Researcher: The target is a putative restriction endonuclease domain-containing protein from Bacteroidota, possibly just one domain of it: MTFKSPFWYWSLVILLNLKCQKSGSMNREINIDSPRRTMMEVYKSLPEGTLVELIDNVLYMSPSPVYKHQKVLRQLFRILCDLIVDTDKGEVMIAPFDVYLNETSNAVQPDIVIVLKANLRILNEEGHIHGVPDLLVEVLSPGNTDHDLVRKKNLYEKFGVKEYWIVDPDTKQTSVFSLQNQKYQLHYEGLSNIESKLLTQSFQF

The starting binder is a nanobody, numbered sequentially along its chain: QVQLVESGGGLVQAGGSLRLSCAASGFTFSIRVMAWYRQAPGKEREWVAAIGPDGSSTKYADSVKGRFTISRDNAKNTVYLQMNSLKPEDTAVYYCYVPNPDRYWGQGTQVTVSA

Co-folded model of the target and the binder:
């Protein structure tokens, strides 16, 4: 096919070309001959595996994780696979793996993504997640603490992620936030231990 | 507003002991992990110890394990660091810390261990 312009582009051109504007609009027409790239389009154009997230149309790059981060991530991932995948209660994915919370402005790569069985429709064998996972886990990295603690926490609350875990790889301090009336409440905080409301499970790691 | 006020620092000879205290206010202390960090001159802050909300779980950095004891009193909203067998390399500013998600730091208390 030789003209694969996005439908919205032609719709925009047609709409602007209606000359409905009282003030003598340009006929080329307010028509932006070459639509600007959206930040989501920029995000999608980056090389696969780029450690980058798009939050409210702002790109955030992450450093490569250190061994301690990977060690804790592995410990959590193995336990979560045992609890969720091996019991057929859902799916567990690890970064880098894109989660498009919406199609315009927010794409994240959480360290661990959990999608429970009732929500599996957001998974696509050939693609990434487009939708809201049930539970997200972030293991802290140097230089990224504000990103995980404030920015992503607020984002996940806004989009309705039911549970959010923040794990410090140095101390294994863990905070479990549970969504209640569209607000995160601190459900659990401990050391080398997790109590999940959503999973109704507690475990050490 | 969150306040963390450290006290109990000072000058002590090697082999001596100090007990640090951190009085906390402005949040629900009894449900939070509390920690101690330290920063020696010219070095980055490093974690020292952490204690779970009910006081039953503790963790220590390898450099202080067996010499330092973290404890808490939830009735007084206070966390403690008992430092025994002090070494010159323990010389630092010691900070009380509330971790995720708030990440509140105290102003710190100086500990100086003379040879």
């Amino acid at each position: 096919m030789t003209f694969k312009s996005p439908f919205w582009y032609w719709s925009l051109v047609i709409l602007l070309n209606l000359k409905c504007q009282k003030s003598g609009s340009m006929n080329r027409e307010i028509n932006i001959d070459s639509p600007r790239r959206t930040m989501m389009e920029v995000y999608k154009s980056l090389p696969e595996g780029t450690l980058v997230e798009l939050i409210d149309n702002v790109l955030y790059m992450s450093p490569s994780p250190v061994y301690k981060h990977q060690k804790v991530l592995r410990q959590l991932f193995r336990i979560l696979c045992d609890l969720i995948v091996d019991t057929d209660k859902g799916e567990v994915m690890i970064a880098p793996f894109d989660v498009y919370l919406n199609e315009t402005s927010n794409a994240v790569q959480p360290d661990i993504v959990i999608v429970l069985k009732a929500n599996l429709r957001i998974l696509n064998e050939e693609g990434h997640i487009h939708g809201v996972p049930d539970l997200l886990v972030e293991v802290l990295s140097p230089g990224n603490t504000d990103h995980d603690l404030v920015r992503k926490k607020n984002l996940y609350e806004k989009f309705g992620v039911k549970e959010y875990w923040i794990v410090d790889p140095d101390t294994k301090q863990t905070s479990v936030f549970s969504l209640q009336n569209q607000k995160y409440q601190l459900h659990y905080e401990g050391l080398s231990n997790i109590e999940s409301k959503l999973l109704t499970q507690s475990f050490q790691f | 507003q969150v306040q963390l006020v450290e006290s109990g620092g000072g000058l002590v000879q090697a082999g001596g002991s100090l007990r640090l205290s951190c009085a906390a206010s402005g949040f629900t202390f009894s449900i939070r992990v509390m920690a101690w960090y330290r920063q020696a001159p010219g070095k980055e802050r490093e974690w020292v110890a952490a204690i779970g909300p009910d006081g039953s779980s503790t963790k220590y950095a390898d450099s202080v394990k067996g010499r330092f004891t973290i404890s808490r009193d939830n009735a007084k909203n206070t966390v403690y660091l008992q430092m025994n067998s002090l070494k010159p390399e323990d010389t630092a500013v010691y900070y009380c810390y509330v971790p995720n998600p708030d990440r509140y730091w105290g102003q710190g208390t100086q500990v100086t261990v003379s040879a």

Where does it sit?

Modeller: All structures and binding effects here are computed, not measured. The nanobody's CDR1 and CDR2 lie against target strand residues Q173 and E189 to L191, and nearby loop residues T171 and S192. Its CDR3 reaches Q173 and a target helix around T145 and L149.

Researcher: The first trial is R32Y. Binder R32, in CDR1, rests against target L186 and forms a salt bridge with E189. What happens?

Modeller: Predicted binding is much weaker, with no reliable pose. Tyrosine has no positive charge to pair with the glutamate, which probably contributes.

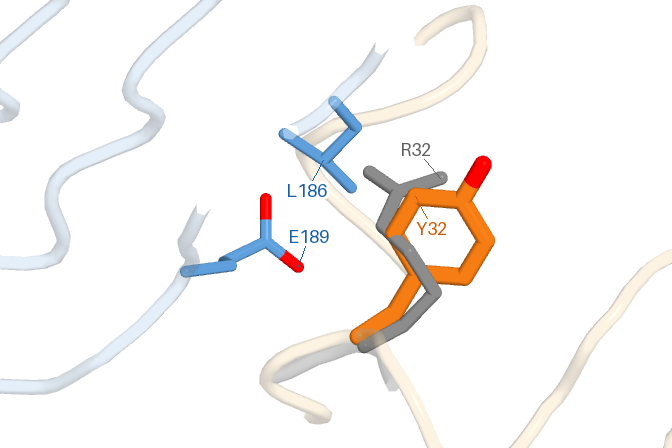
R32Y laid onto the earlier pose near target L186 and E189, with the old side chain gray, the new one orange and target residues blue. The close-ups each come from a single predicted structure, whose polar contacts are dashed; the discussion ignores those that don't recur across predictions.

Researcher: What about G52N/P99V/N100Y/P101T? In CDR2, G52 grazes target L191. In CDR3, P99 lies on Q173, N100 contacts L149 and I166 and hydrogen-bonds to Q173, and P101 meets F177.

Modeller: Predicted binding is stronger, making this the best design so far. N52 settles against target L191 and V99 against L149, while Y100 and T101 only brush the helix. Framework Y37 gains a hydrogen bond to target D170. Replacing the prolines may let CDR3 reseat itself, but no single change can be credited.

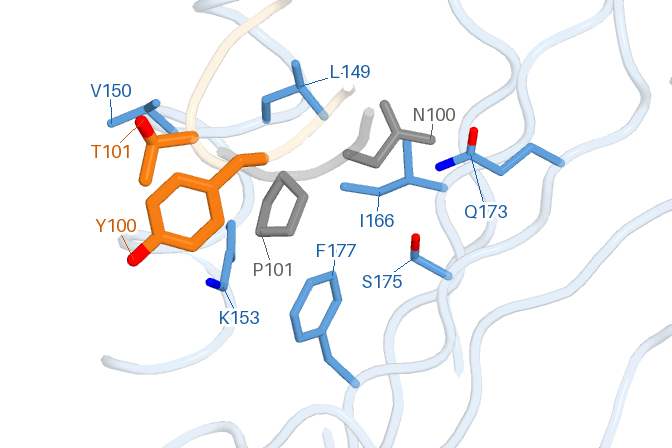
N100Y/P101T with target L149, V150, I166, Q173 and F177.

Researcher: From there, A50P/D102E? A50 in CDR2 sits against target T171 and L191, and D102 in CDR3 is near the similarly charged D146.

Modeller: That gives far weaker predicted binding. P50 keeps the alanine's contacts and E102 finds no steady partner. Binder Y37 loses its hydrogen bond to D170, and K59 its bonds to T171 and S192. Proline may distort the strand, though the changes aren't separated.

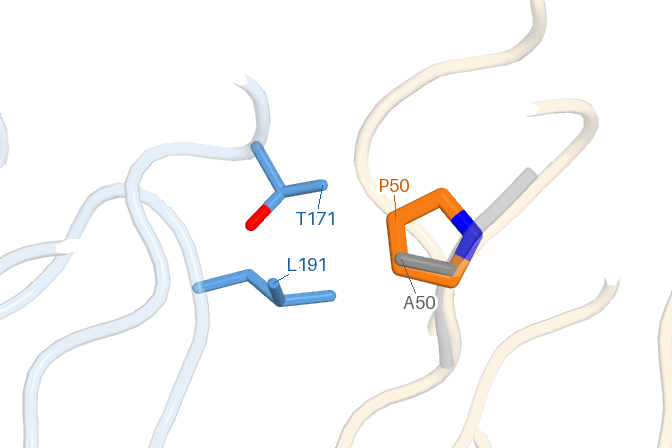
A50P with target T171 and L191.

Researcher: Next is V33F/N52G/D102G/R103G. V33 in CDR1 nestles among target Q173, E189, G190 and L191, with a backbone hydrogen bond to E189. N52 lies on L191, D102 near D146, and R103 on T145.

Modeller: Predicted binding is much weaker, and no dependable pose emerges. Phenylalanine may crowd the valine's space, while the glycines remove side chains and could loosen the loops.

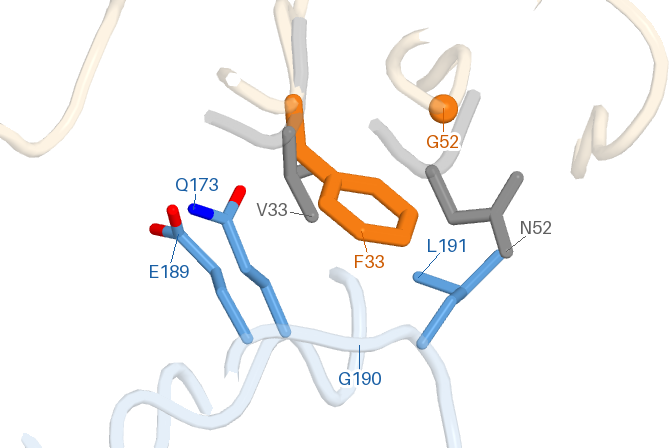
V33F/N52G with target Q173, E189, G190 and L191.

Researcher: And R103Y alone, replacing the CDR3 arginine that rests on target T145?

Modeller: Binding is predicted to be weaker. The tyrosine contacts target L140, T145 and L149, so broader packing isn't enough. Arginine's charge may suit a region with D146 and D168 nearby.

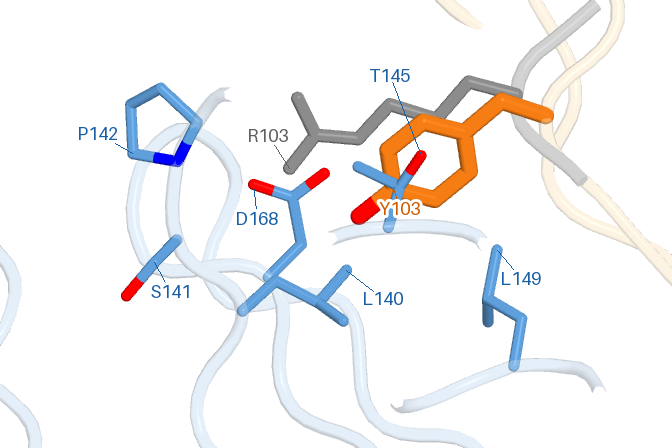
R103Y with target L140, T145, L149 and D168.

Researcher: How does V33Y/V99Y fare? V33 lies against the target's E189 to L191 stretch, and V99 against L149.

Modeller: Its predicted binding is far weaker, without a trustworthy pose. Either ring could be too bulky for a place that holds a compact valine.

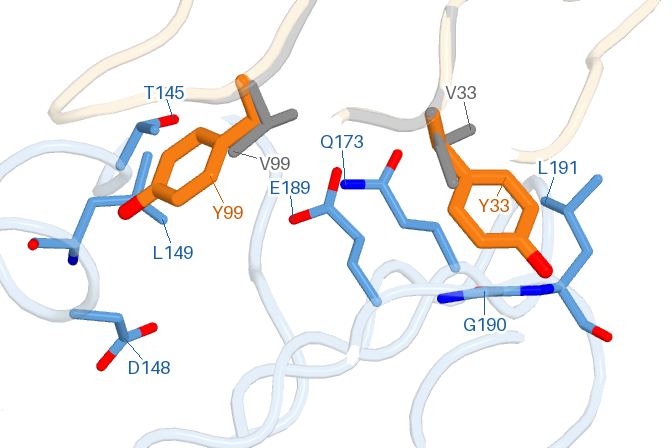
V33Y/V99Y laid onto the earlier pose near target L149, Q173, E189 and L191.

Researcher: What of V33G, removing the side chain between target Q173 and L191?

Modeller: This single change makes predicted binding much weaker and leaves the pose uncertain. Glycine can still form backbone hydrogen bonds, so the valine side chain probably matters, filling space and steadying the backbone beside E189.

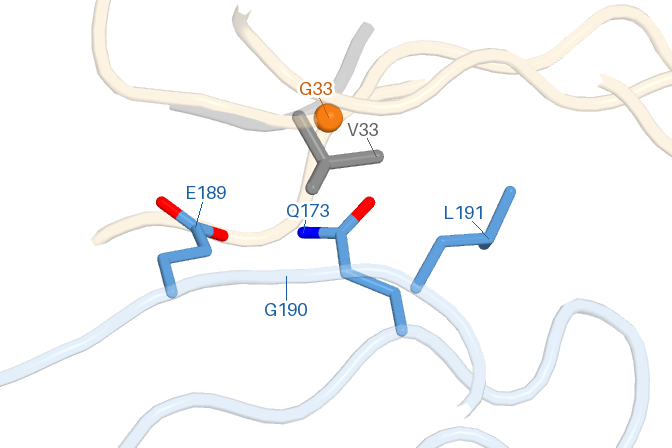
V33G with target Q173, E189, G190 and L191.

Researcher: Then Y97F. Y97, at the base of CDR3, only brushes target D168.

Modeller: Predicted binding comes out weaker. F97 has no lasting target contact. The missing hydroxyl may have suited the aspartate's polar surroundings, but such a faint contact explains little.

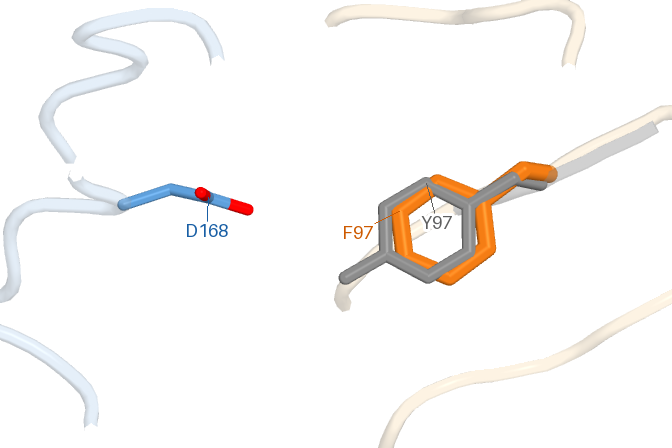
Y97F with target D168.

Researcher: V33A/D102E shortens the valine against target E189 to L191 and lengthens the acid near D146. The result?

Modeller: Much weaker predicted binding. A33 keeps its Q173 contact and backbone bond to E189, but no longer packs against E189, G190 or L191. E102 skims the helix and retains the negative charge. Lost packing is a plausible cause, though both changes could contribute.

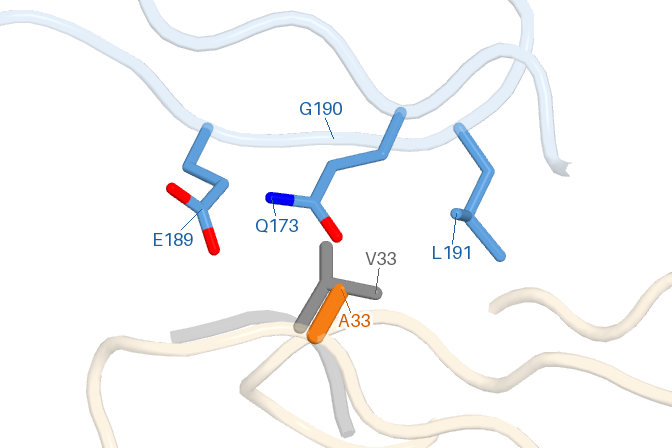
V33A with target Q173, E189, G190 and L191.

Researcher: What about V33S/K59A? Both residues touch target L191, and K59 in CDR2 also hydrogen-bonds to S192 and the backbone of T171.

Modeller: Binding is predicted to be far weaker, with no settled pose. Serine offers little nonpolar surface, and alanine cannot make the lysine's hydrogen bonds. Either might be responsible.

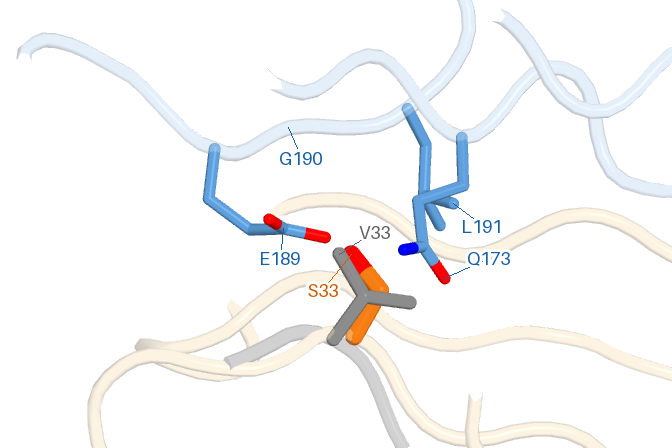
V33S with target Q173, E189, G190 and L191.

Researcher: Now D102N, at the aspartate close to target D146.

Modeller: Predicted binding is stronger, and this becomes the best design so far. N102 lightly touches target D146 and L149, and binder R103 gains a hydrogen bond to the backbone of S141. Asparagine keeps a similar shape and stays polar while probably relieving repulsion between the acids.

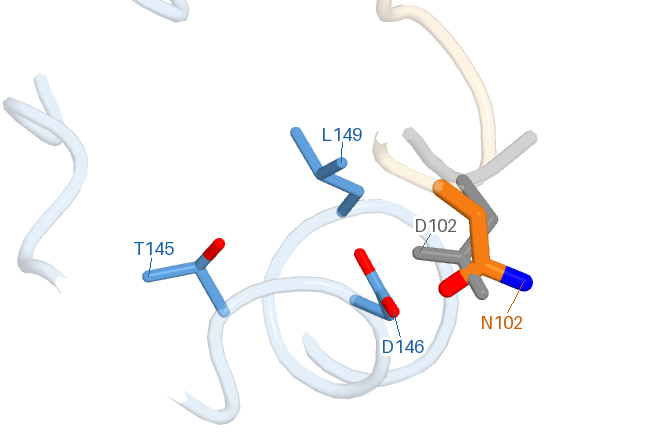
D102N with target T145, D146 and L149.

Researcher: On that design, V33Q/N102L? V33 still sits among target Q173 and E189 to L191, with N102 at the edge of the helix.

Modeller: The pair yields much weaker predicted binding and no reliable pose. Glutamine is longer and more polar than valine, and leucine gives up asparagine's amide. Either could be a poor match.

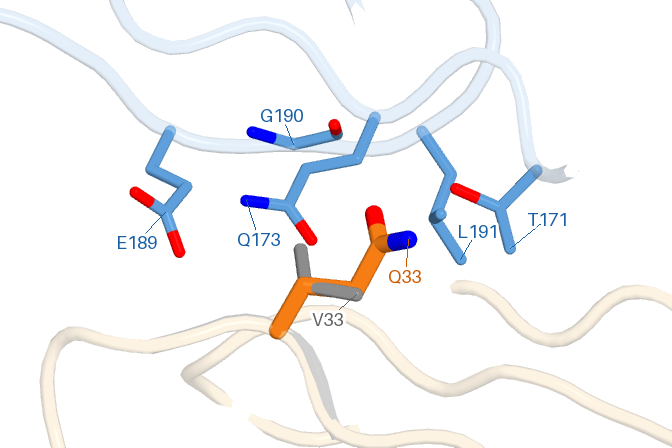
V33Q laid onto the earlier pose near target Q173, E189, G190 and L191.

Researcher: And D54S/V99I? D54 in CDR2 has no steady target contact. V99 lies on target L149 and hydrogen-bonds through the backbone to Q173.

Modeller: Stronger predicted binding makes this the best design so far. I99 keeps the valine's contacts, and S54 stays clear of the target. Isoleucine might fill the space better, or losing a negative charge might help near an acidic surface. The contacts don't settle it.

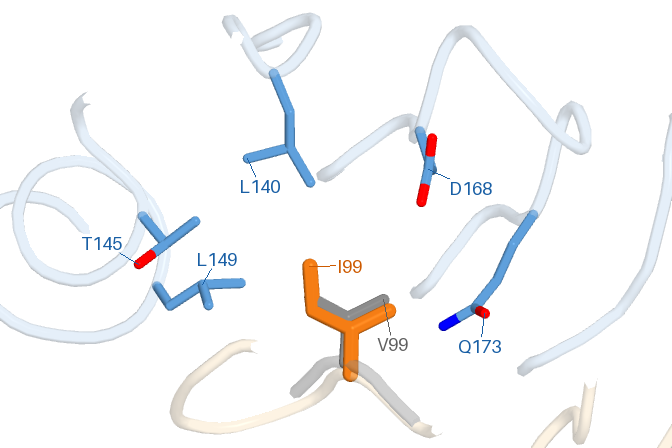
V99I with target L140, T145, L149, D168 and Q173.

Researcher: Next, N102V. In this design N102 hydrogen-bonds to target T145.

Modeller: Predicted binding is weaker. V102 rests against D146 but cannot form that side-chain bond. Binder T101 gains a hydrogen bond to K153, yet Y37 loses its bond to D170, R103 its bond to S141, and I99 its packing on L149. Being uncharged seems insufficient here; the amide probably helps position the loop.

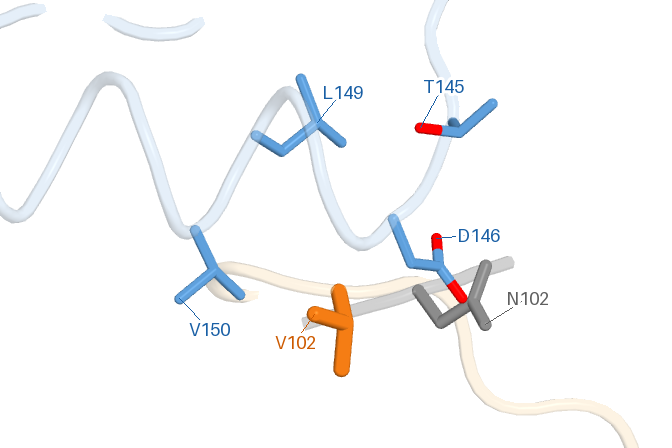
N102V with target T145, D146, L149 and V150.

Researcher: What does R32Y/I51L do? R32 has its salt bridge to target E189, and I51 in CDR2 grazes L191.

Modeller: It gives weaker predicted binding. Y32 only brushes E189, while L51 still grazes L191. Binder N52 loses its packing on L191, and I99 its backbone bond to Q173. The missing salt bridge is a likely contributor, given the earlier result for R32Y alone.

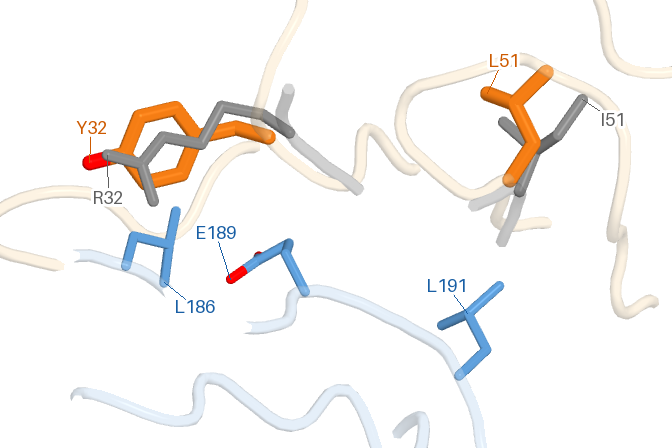
R32Y/I51L with target L186, E189 and L191.

Researcher: Consider V33L/N52Q/K59F/Y100F. V33 and N52 lie against target L191, K59 now only skims T171, K172, L191 and S192, and Y100 grazes L149.

Modeller: Predicted binding is far weaker, and the pose is unresolved. Larger side chains at 33 and 52 may crowd L191, but the individual effects are unknown.

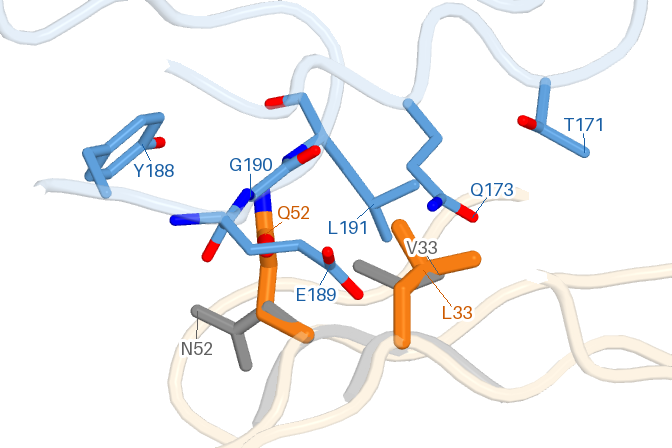
V33L/N52Q laid onto the earlier pose near target Q173, E189, G190 and L191.

Researcher: How about I51M/Y100R/T101V/R103Y? I51 lightly touches target L191, and Y100 and T101 the helix around L149. R103 rests on T145 and hydrogen-bonds to the S141 backbone.

Modeller: Much weaker binding is predicted, with no dependable pose. R103Y alone was unfavorable in an earlier design and may contribute, though the other changes could too.

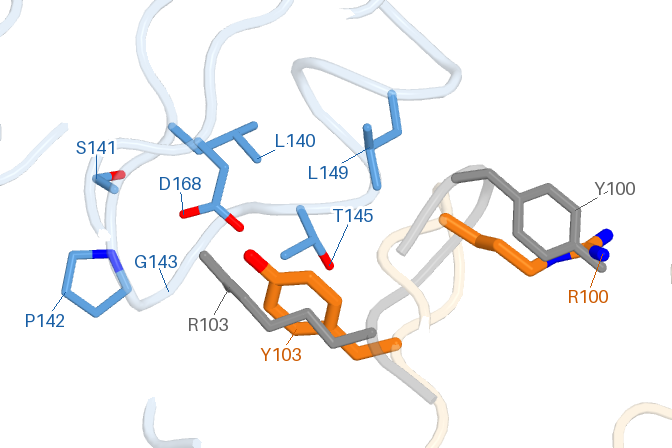
R103Y/Y100R laid onto the earlier pose near target S141, T145, L149 and D168.

Researcher: And A50W/I99L/T101I/R103L? A50 sits against target T171 and L191, I99 contacts L149 and Q173, T101 skims L149 and V150, and R103 meets S141 and T145.

Modeller: Predicted binding is far weaker, again without a reliable pose. Tryptophan may not fit the alanine's space, and leucine lacks arginine's hydrogen-bonding groups. Neither explanation is tested alone.

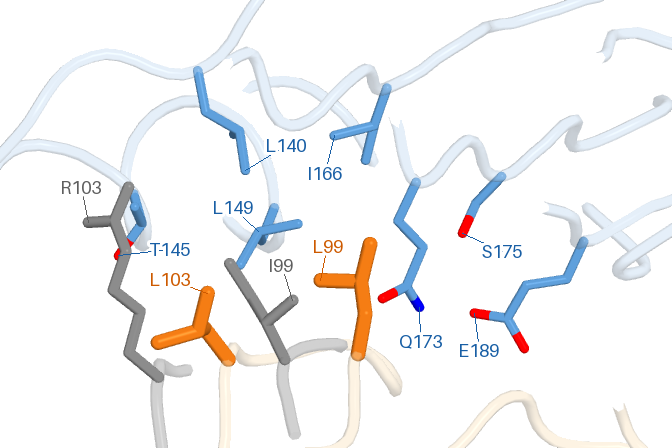
I99L/R103L with target L140, T145, L149 and Q173.

Researcher: Which design is best overall?

Modeller: The one carrying G52N/D54S/P99I/N100Y/P101T/D102N. Its predicted binding is much stronger than the starting nanobody's, and its interface is modelled with confidence.

Its sequence is: QVQLVESGGGLVQAGGSLRLSCAASGFTFSIRVMAWYRQAPGKEREWVAAINPSGSSTKYADSVKGRFTISRDNAKNTVYLQMNSLKPEDTAVYYCYVIYTNRYWGQGTQVTVSA

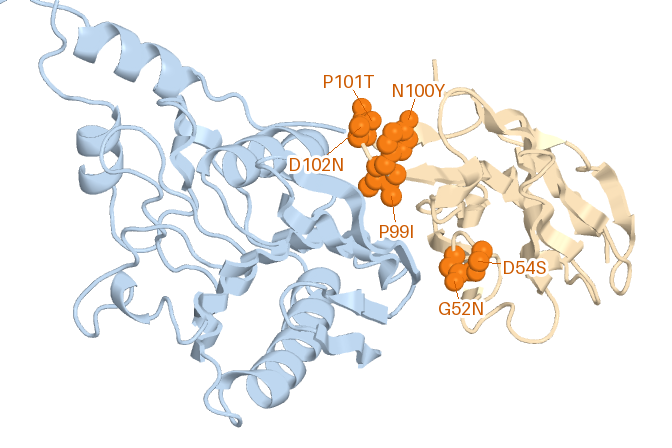
The final complex, with the target pale blue, the binder pale orange and side chains that differ from the start as orange spheres.

Researcher: So what does this target want from a binder?

Modeller: The predictions favor valine at binder position 33, fitted among target Q173 and E189 to L191, beside an arginine at 32 that pairs with E189. Every variant replacing that valine has much weaker predicted binding, although only glycine is tested alone. Around target T171 and L191, the best design uses W47, a small A50 and N52, while Y37 hydrogen-bonds to D170.

In CDR3, they favor tyrosine at 97, a branched nonpolar residue such as isoleucine at 99 against target L149, a neutral amide at 102 beside T145, and arginine at 103 reaching S141. They argue against an acid near target D146, against trading the polar groups at 32, 97, 102 or 103 for nonpolar surface and, less certainly because the changes come in groups, against bulky rings at 33, 50 or 99.